User: The target is isocitrate lyase, and the site is a patch of strands and loops mixing hydrophobic side chains with arginines. The binder is an antibody Fv.

Target: MIGVGNGVRVYLACGVTDMRKGISGLAALAQDRLRQDPTSGALFAFRGRRGDRIKILTWDGQGFCLYYKVLETGRFPWPSPAEGVARLTAAQMAMLWEGIDWRRPSWSAPPSRVA

Starting design: VH: EVQLVESGGGLVQPGGSLRLSCAASGFTFEKYSMNWVRQAPGKGLEWVGEIKNKAQGGTTHYAESVKGRFTISRDDSKNSLYLQMNSLKTEDTAVYYCARFGGYLDRGFPIPPLDSPWGQGTTVTVSS VL: DIVMTQTPLSLSVTPGQPASISCKSSQSLLNSNGDTLLNWVLQKPGQSPQRLIYEVSSRDSGVPDRFSGSGSGTDFTLKISRVEAEDVGVYYCMQSLRPPTFGQGTKLEIK

In silico complex, binder last:
């Protein structure tokens, strides 16, 4: 399970990301498209065109870690904008990684304040 | 390209009414809560009220100084925000701004308020 | 209502010198996502307000890096490392956790 600490910032890159990109390419996307420091310790999530692949980039203090998951069936839920960023809690990111859709039980009850 | 343009300001006598409009463009207006903020001559900024988006029930909230006299509404098909001002007082004399402060939810994903547009303002003068 | 208190209410600064503005909130500005919803807004003479900083320290696009925000809990600070003539105007802190409220404003002038 990817980290559940409340202090970890999680950024999802809206839209399609080329899943052939490795650490250096995804770090450049975090900096250039998301306007975030890729070495901040935040999690940066990217999804491919078919929606069955996710890459998560993070800096652990000594180096970049890249987590790559390919679903056997189904697709990761993702924001609809073609570009931009969404921010999740660490708990939401962990649920997304495990294939648990937190959105189904509470779609009618949005947060009192958005980001 | 994001724009907010207020209109409808003018001179009105105490006890009168006035309707302000705010035309929005360059963003998906219906996804956002919208706000009115005013500034009396030589004074600071004062929040007037907000209207939530449809997904949040379209509910309105008002500063205590305007409750019962002002009504905020919106027309998402016209990308427009409105402020109906009744029982106007001289202390309501101000420049009125529409503004967008918050982000929104996209399919359950929080989208942060990466920009925060303000209009250019429209002047309301309440005097006899 | 969350009361926002700014100090000082007026600053007169020699060009090239730093400036610092304090803002205190009457209660925490932390939302359920762990973000602190404290903003800094500048109104230049004759212009409408424009946001400079959101979430305590995040600069809006196009805002020079000589502007920096910091703080935690209920105490927040806006710093300008080297004041320029174009920085004149009134600076407001604003919370967006609840129905928004503004500080009284800090007028920045060049002397």
């Amino acid at each position: 399970m990817i980290g559940v600490g409340n202090g970890v910032r999680v950024y999802l890159a809206c839209g399609v990301t080329d899943m052939r990109k490795g650490i250096s390419g995804l770090a450049a996307l975090a900096q250039d498209r998301l306007r975030q420091d890729p070495t901040s310790g935040a999690l940066f999530a990217f999804r491919g065109r078919r929606g069955d692949r996710i890459k998560i980039l993070t800096w652990d203090g000594q180096g970049f870690c890249l987590y790559y998951k390919v679903l056997e069936t189904g697709r990761f839920p993702w924001p609809s904008p073609a570009e931009g960023v969404a921010r999740l809690t660490a708990a939401q990111m962990a649920m997304l990684w495990e294939g648990i859709d937190w959105r189904r039980p509470s779609w009618s009850a949005p947060p009192s304040r958005v980001a | 390209e994001v724009q907010l343009v207020e209109s409808g300001g003018g001179l009105v006598q105490p006890g009168g009414s006035l309707r302000l409009s705010c035309a929005a463009s360059g963003f998906t207006f219906e996804k956002y809560s919208m706000n009115w903020v005013r500034q009396a001559p030589g004074k600071g900024l004062e929040w007037v009220g907000e209207i939530k988006n449809k997904a949040q029930g379209g509910t309105t909230h008002y500063a205590e100084s305007v409750k019962g006299r002002f009504t905020i509404s919106r027309d998402d098909s016209k990308n427009s925000l409105y402020l109906q001002m009744n029982s106007l007082k001289t202390e309501d004399t101000a420049v009125y701004y529409c503004a967008r402060f918050g982000g929104y939810l996209d399919r359950g994903f929080p989208i942060p308020p990466l920009d925060s547009p303000w209009g250019q303002g429209t002047t309301v003068t309440v005097s006899s | 209502d969350i009361v926002m208190t700014q100090t000082p209410l007026s600053l007169s600064v020699t060009p090239g010198q730093p400036a610092s503005i304090s803002c205190k909130s009457s209660q925490s500005l932390l939302n359920s996502n762990g973000d602190t919803l404290l903003n800094w807004v500048l109104q230049k003479p004759g212009q409408s307000p424009q946001r400079l900083i959101y979430e305590v320290s995040s600069r809006d696009s196009g805002v020079p890096d000589r502007f920096s925000g910091s703080g935690s809990g209920t105490d927040f600070t806006l710093k300008i490392s080297r004041v320029e003539a174009e920085d004149v105007g009134v600076y407001y802190c604003m919370q967006s956790l609840r129905p928004p409220t503004f500080g009284q404003g800090t007028k920045l002038e060049i002397k």

How do they meet?

Expert: Every structure and binding verdict here comes from computation, not experiment. Binder residues are marked HC (heavy chain) or LC (light chain), unmarked residues are the target's, and each chain is numbered sequentially.

CDR-H3 supplies most of the interface. HC Phe109 nestles among residues including Leu12, Trp78, Leu88 and Trp102, HC Asp106 hydrogen-bonds to Ser80, and HC Pro110 pairs backbones with Arg87. LC Asp35 forms salt bridges with Arg9 and Arg87.

User: What does HC Tyr104Asn/HC Arg107Gly/LC Leu37Asp do?

Expert: Predicted affinity falls sharply against the start, our first reference. There, HC Tyr104 grazes Pro81, HC Arg107 rests against Ser80 and hydrogen-bonds through its backbone to Arg103, and LC Leu37 has no lasting contact. The mutant cannot be placed reliably, so the cause is unclear.

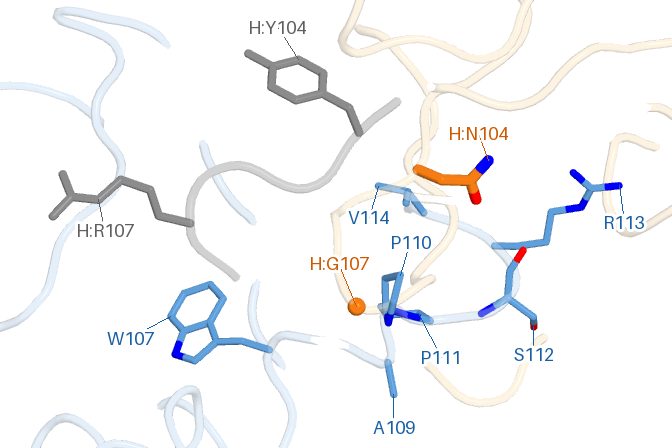
HC Arg107Gly/HC Tyr104Asn overlaid on the reference pose near target Trp107 and Ala109 to Val114, with old side chains gray, new ones orange and target residues blue. The close-ups each come from a single predicted structure, whose polar contacts are dashed; the text counts only contacts that most of the models share.

User: And HC Glu50Phe/HC Arg107Tyr?

Expert: The modelled interface deteriorates greatly, leaving no dependable pose. HC Glu50, in CDR-H2, has no steady target contact, so a ring there might disturb the loop's support. Replacing HC Arg107 beside Ser80 could equally be responsible.

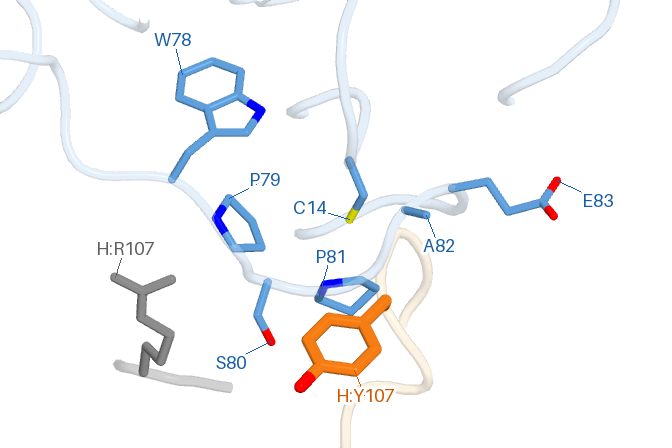
HC Arg107Tyr overlaid on the reference pose, with target Cys14 and Trp78 to Glu83.

User: What about HC Arg107Ile alone?

Expert: Predicted binding is reduced. The mutant's placement is uncertain, but isoleucine branches close to the backbone and may hinder the loop shape that reaches Ser80 and Arg103.

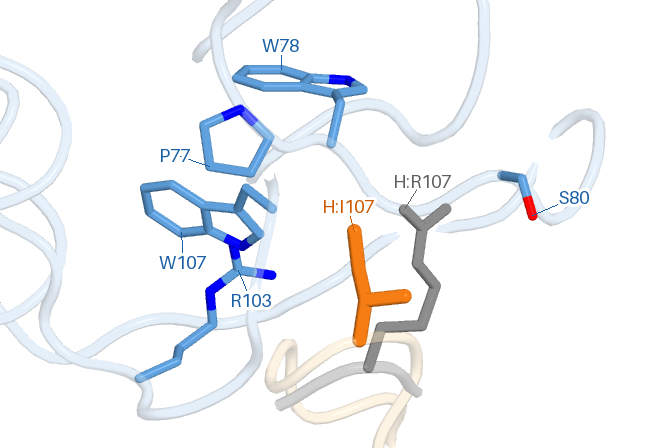
HC Arg107Ile near target Trp78, Ser80 and Arg103.

User: How does HC Tyr104Phe fare?

Expert: Predicted affinity is lower, and the binding geometry is unresolved. Only a hydroxyl is removed, and the faint Pro81 contact hardly explains its importance. It may help organize CDR-H3.

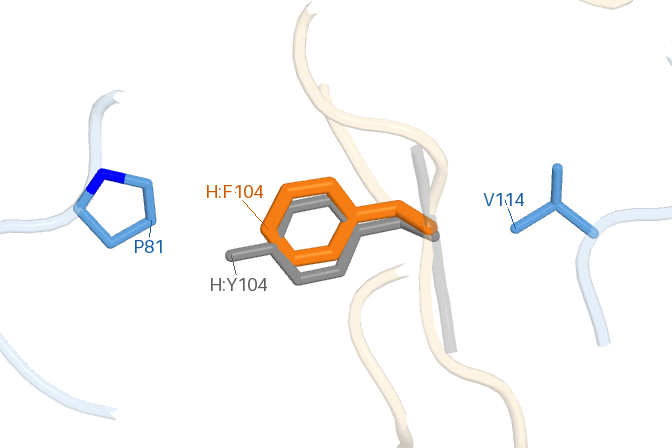
HC Tyr104Phe with target Pro81 and Val114.

User: What happens with HC Tyr104Ile/LC Ser61Trp/LC Leu97Gln?

Expert: This is computed to be strongly unfavorable, with no trustworthy pose. Neither light-chain position steadily touches the target in the reference. Losing the tyrosine near Pro81 is a plausible cause, given the phenylalanine result, but is not isolated here.

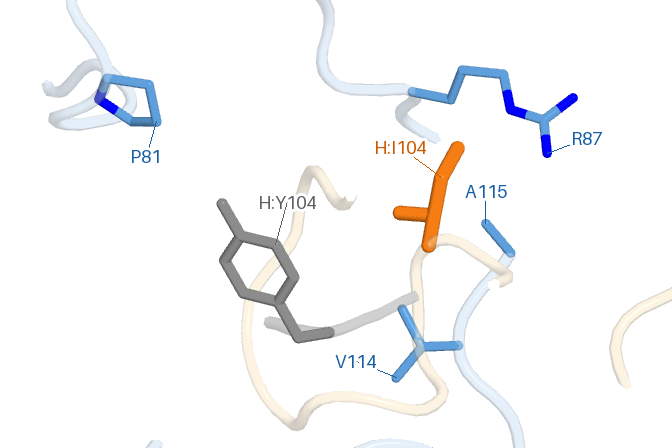
HC Tyr104Ile superimposed on the reference pose near target Pro81, Arg87 and Val114.

User: And HC Gly108Trp/HC Pro112Gln/LC Leu97Asp?

Expert: Predicted binding is greatly reduced, and no clear arrangement emerges. In the reference, HC Gly108 skims Trp102 and Arg103, while HC Pro112 lies against Val85 and Arg87. Tryptophan might crowd the neighboring HC Phe109, and polar glutamine may suit Val85 poorly. The new light-chain charge could also contribute.

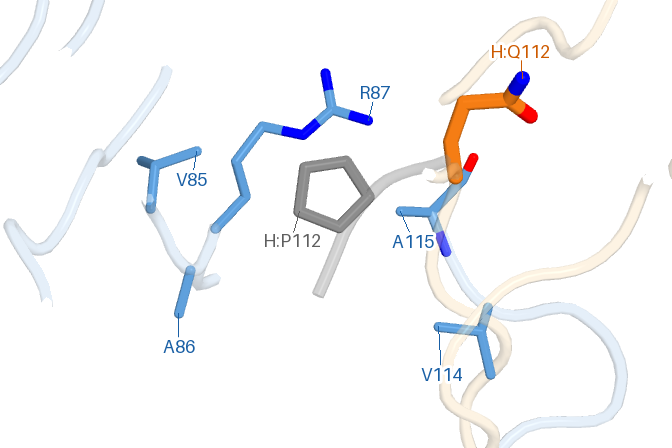
HC Pro112Gln overlaid on the reference pose beside target Val85, Ala86 and Arg87.

User: What of HC Gln56Val/HC Arg107Met/HC Ile111Leu?

Expert: Predicted affinity is far lower. HC Gln56 has no stable target contact, but the other mutations reshape side chains lying against Ser80 and Ala86. Without a reliable model of the complex, their effects cannot be traced.

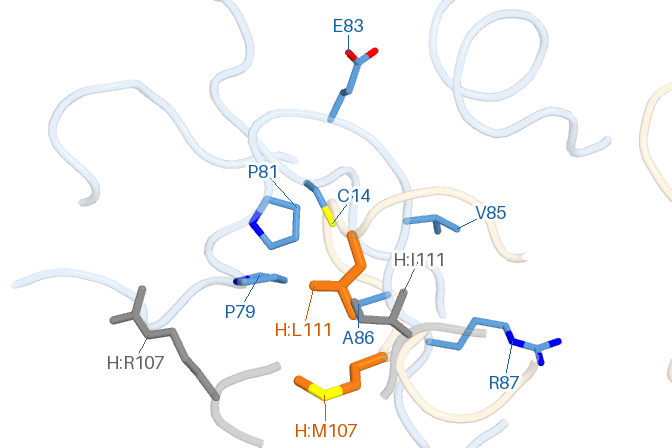
HC Arg107Met/HC Ile111Leu superimposed on the reference pose near target Pro79, Pro81 and Ala86.

User: What does LC Glu55Tyr do?

Expert: The modelled interface improves, and this mutant becomes the reference. The CDR-L2 glutamate gives up a salt bridge with Arg87, and tyrosine only brushes Arg87 and Val114. Elsewhere, however, HC Leu114 now meets Val85, and LC Asn33 hydrogen-bonds to the Arg87 backbone. The benefit may therefore be indirect, through better seating along that strand.

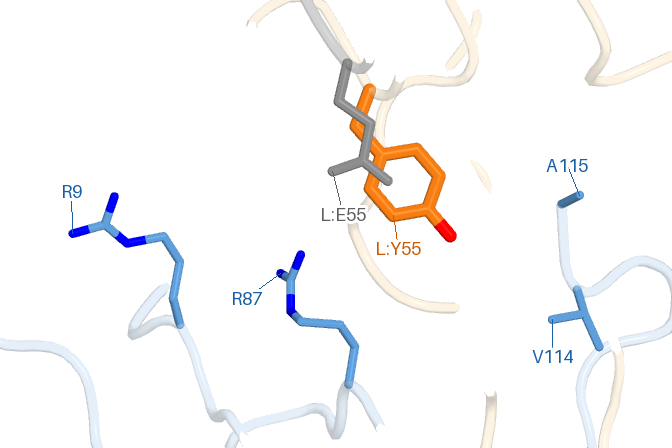
LC Glu55Tyr with target Arg9, Arg87, Val114 and Ala115.

User: How about HC Pro113Val?

Expert: Predicted affinity falls steeply, and the pose becomes uncertain. HC Pro113 makes only glancing contact with Ala115, so its value probably lies in its ring restraining the CDR-H3 backbone.

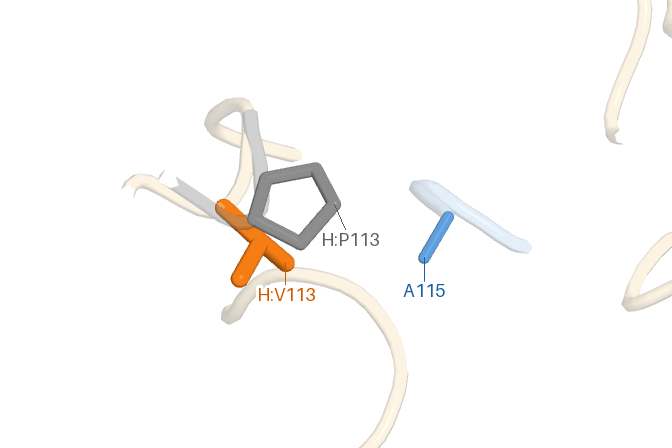
HC Pro113Val overlaid on the reference pose beside target Ala115.

User: And HC Tyr104Val/HC Asp106Glu?

Expert: The pair is computed to be highly unfavorable, with no settled placement. HC Asp106 hydrogen-bonds to both the backbone and side chain of Ser80, and the longer glutamate may overshoot. HC Tyr104 is also sensitive to replacement, so either mutation could be responsible.

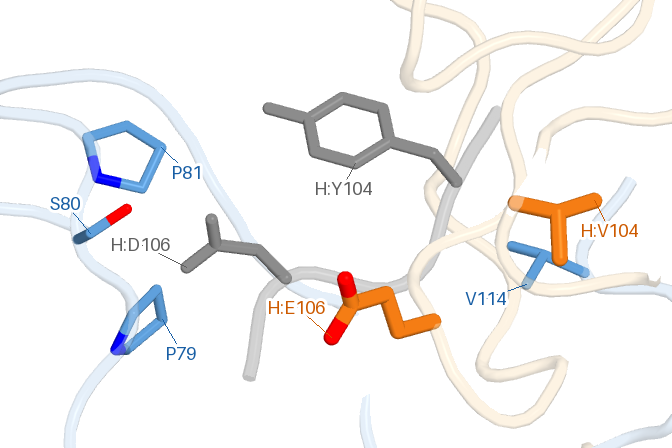
HC Asp106Glu/HC Tyr104Val superimposed on the reference pose near target Pro79, Ser80 and Pro81.

User: What comes of HC Arg107Gly/HC Pro110Ile/LC Ser58Asn?

Expert: Predicted affinity rises, and all three mutations carry forward. In the outgoing reference, HC Arg107 sits near the likewise positive Arg103. Glycine, which scarcely touches it, may relieve repulsion while allowing a backbone shape that isoleucine at that position does not.

HC Ile110 keeps the backbone bond to Arg87 and adds packing against Arg87, Leu88, Val114 and Ala115. LC Asn58 hydrogen-bonds to Gln36, where serine had no steady partner. HC Ile111 also reaches Pro81, although HC Phe109 loses touch with Arg103 and LC Asn33 loses its bond to the Arg87 backbone. No single mutation earns the credit, particularly as the same glycine appears in the much poorer first mutant.

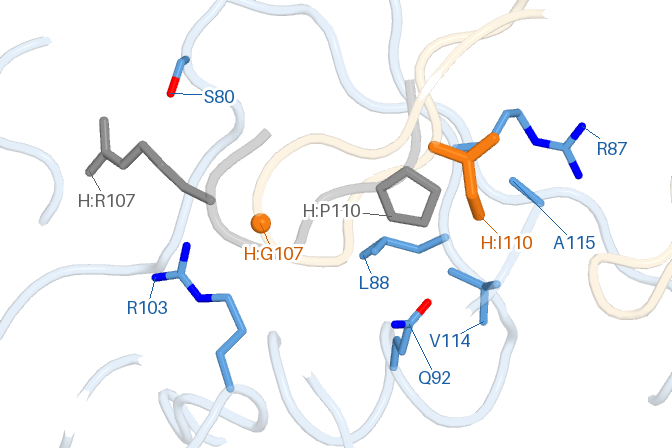
HC Pro110Ile/HC Arg107Gly with target Ser80, Arg87, Leu88 and Arg103.

User: What about HC Ile111Thr/LC Ser32Thr?

Expert: The modelled interface deteriorates severely, and the binder has no well-defined position. In the reference, HC Ile111 sits against Pro81 and Ala86, a nonpolar surface that smaller, polar threonine may cover poorly. LC Ser32 merely grazes Thr89 and Val114, but an added methyl there could matter too.

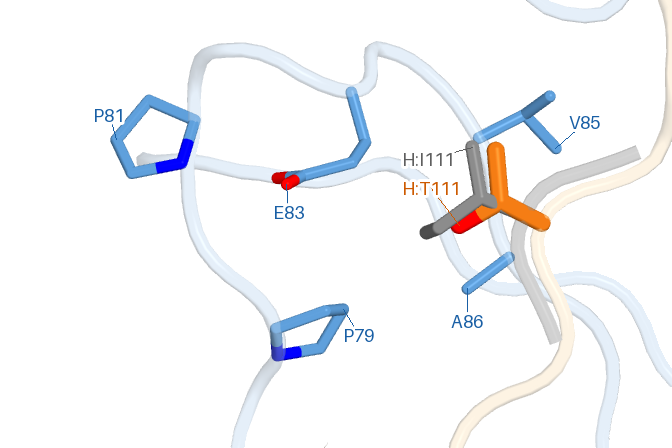
HC Ile111Thr near target Pro81, Val85 and Ala86.

User: And HC Pro112Leu/LC Asn31Asp?

Expert: Predicted binding is improved, making this the reference. Where proline touched only Val85, HC Leu112 contacts Tyr11, Val85 and Arg87 and forms a backbone-to-backbone hydrogen bond with Val85. Leucine has the amide hydrogen that proline lacks, which plausibly permits this pairing.

The pose shifts: HC Phe109 regains Arg103 and HC Leu114 reaches Gly84, while HC Ile110 loses its packing with Arg87 and HC Ile111 leaves Ala86. LC position 31 has no steady contact before or after.

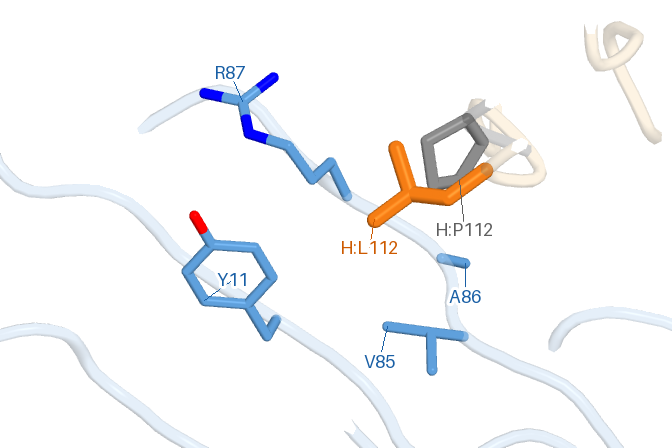
HC Pro112Leu with target Tyr11, Val85, Ala86 and Arg87.

User: What does the reversal, HC Leu112Pro, do?

Expert: Predicted affinity is much lower, so leucine stays. Proline still touches Val85 but loses the backbone bond and the Tyr11 and Arg87 contacts, and HC Leu114 leaves Gly84. Restored packing by HC Ile110 and HC Ile111 does not compensate. Because LC Asp31 remains, this mutant isolates the leucine's contribution.

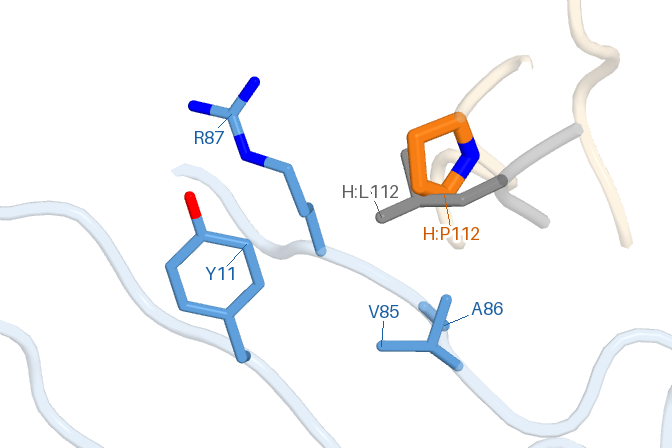
HC Leu112Pro with target Tyr11, Val85, Ala86 and Arg87.

User: How does LC Gly34Tyr/LC Tyr54Glu/LC Ser61Ile fare?

Expert: Predicted binding is reduced, and the reference stands. LC Tyr34 lies against Asn6 and Gly7 but lacks glycine's backbone hydrogen bond to Arg9. LC Glu54, in the framework, loses a faint Gln36 contact, while LC Ile61 makes fuller contact with Arg35.

As the pose shifts, HC Leu114 leaves Gly84 and Val85, and LC Asn33 trades a hydrogen bond from its own backbone to Arg87 for contact with Thr89. The new peripheral packing apparently cannot offset these losses.

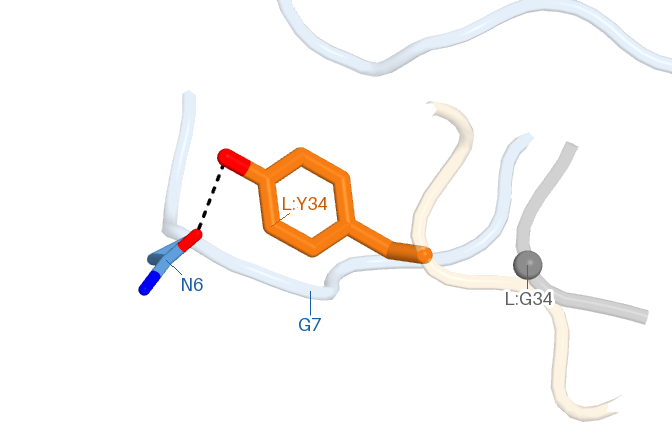
LC Gly34Tyr beside target Asn6 and Gly7.

User: Which design is best overall?

Expert: The one carrying HC Arg107Gly/HC Pro110Ile/HC Pro112Leu/LC Asn31Asp/LC Glu55Tyr/LC Ser58Asn. Its predicted binding is greatly improved over the start, and its interface is modelled with confidence.

Its sequence: VH: EVQLVESGGGLVQPGGSLRLSCAASGFTFEKYSMNWVRQAPGKGLEWVGEIKNKAQGGTTHYAESVKGRFTISRDDSKNSLYLQMNSLKTEDTAVYYCARFGGYLDGGFIILPLDSPWGQGTTVTVSS VL: DIVMTQTPLSLSVTPGQPASISCKSSQSLLDSNGDTLLNWVLQKPGQSPQRLIYYVSNRDSGVPDRFSGSGSGTDFTLKISRVEAEDVGVYYCMQSLRPPTFGQGTKLEIK

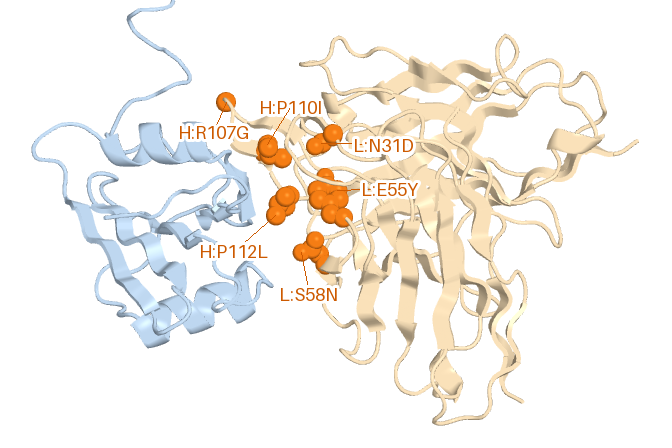
The whole final complex, with the target pale blue, the binder pale orange and side chains that differ from the start as orange spheres.

User: What does this target want from a binder?

Expert: The predictions favor a hydrophobic CDR-H3 that pairs backbones with the strand from Val85 to Arg87. Aromatic HC Phe109 fills the pocket around Trp78 and Trp102, HC Ile110 and HC Leu112 supply the backbone bonds, and HC Ile111 and HC Leu114 cover Pro81, Gly84 and Val85.

Around that core, they favor short polar side chains: HC Asp106 for Ser80, LC Asn58 for Gln36, and acidic LC Asp35 for Arg9 and Arg87. Tyrosine is preferred to glutamate at LC 55. The best design also has glycine at HC 107, HC 108 and LC 34, the latter two bonding through their backbones to Gln92 and Arg9, though none is assessed in isolation.

Single mutants argue against proline at HC 112, isoleucine at HC 107, phenylalanine for HC Tyr104 and valine for HC Pro113. More tentatively, combined mutants argue against bulky residues at the glycine positions and a polar side chain at HC 111.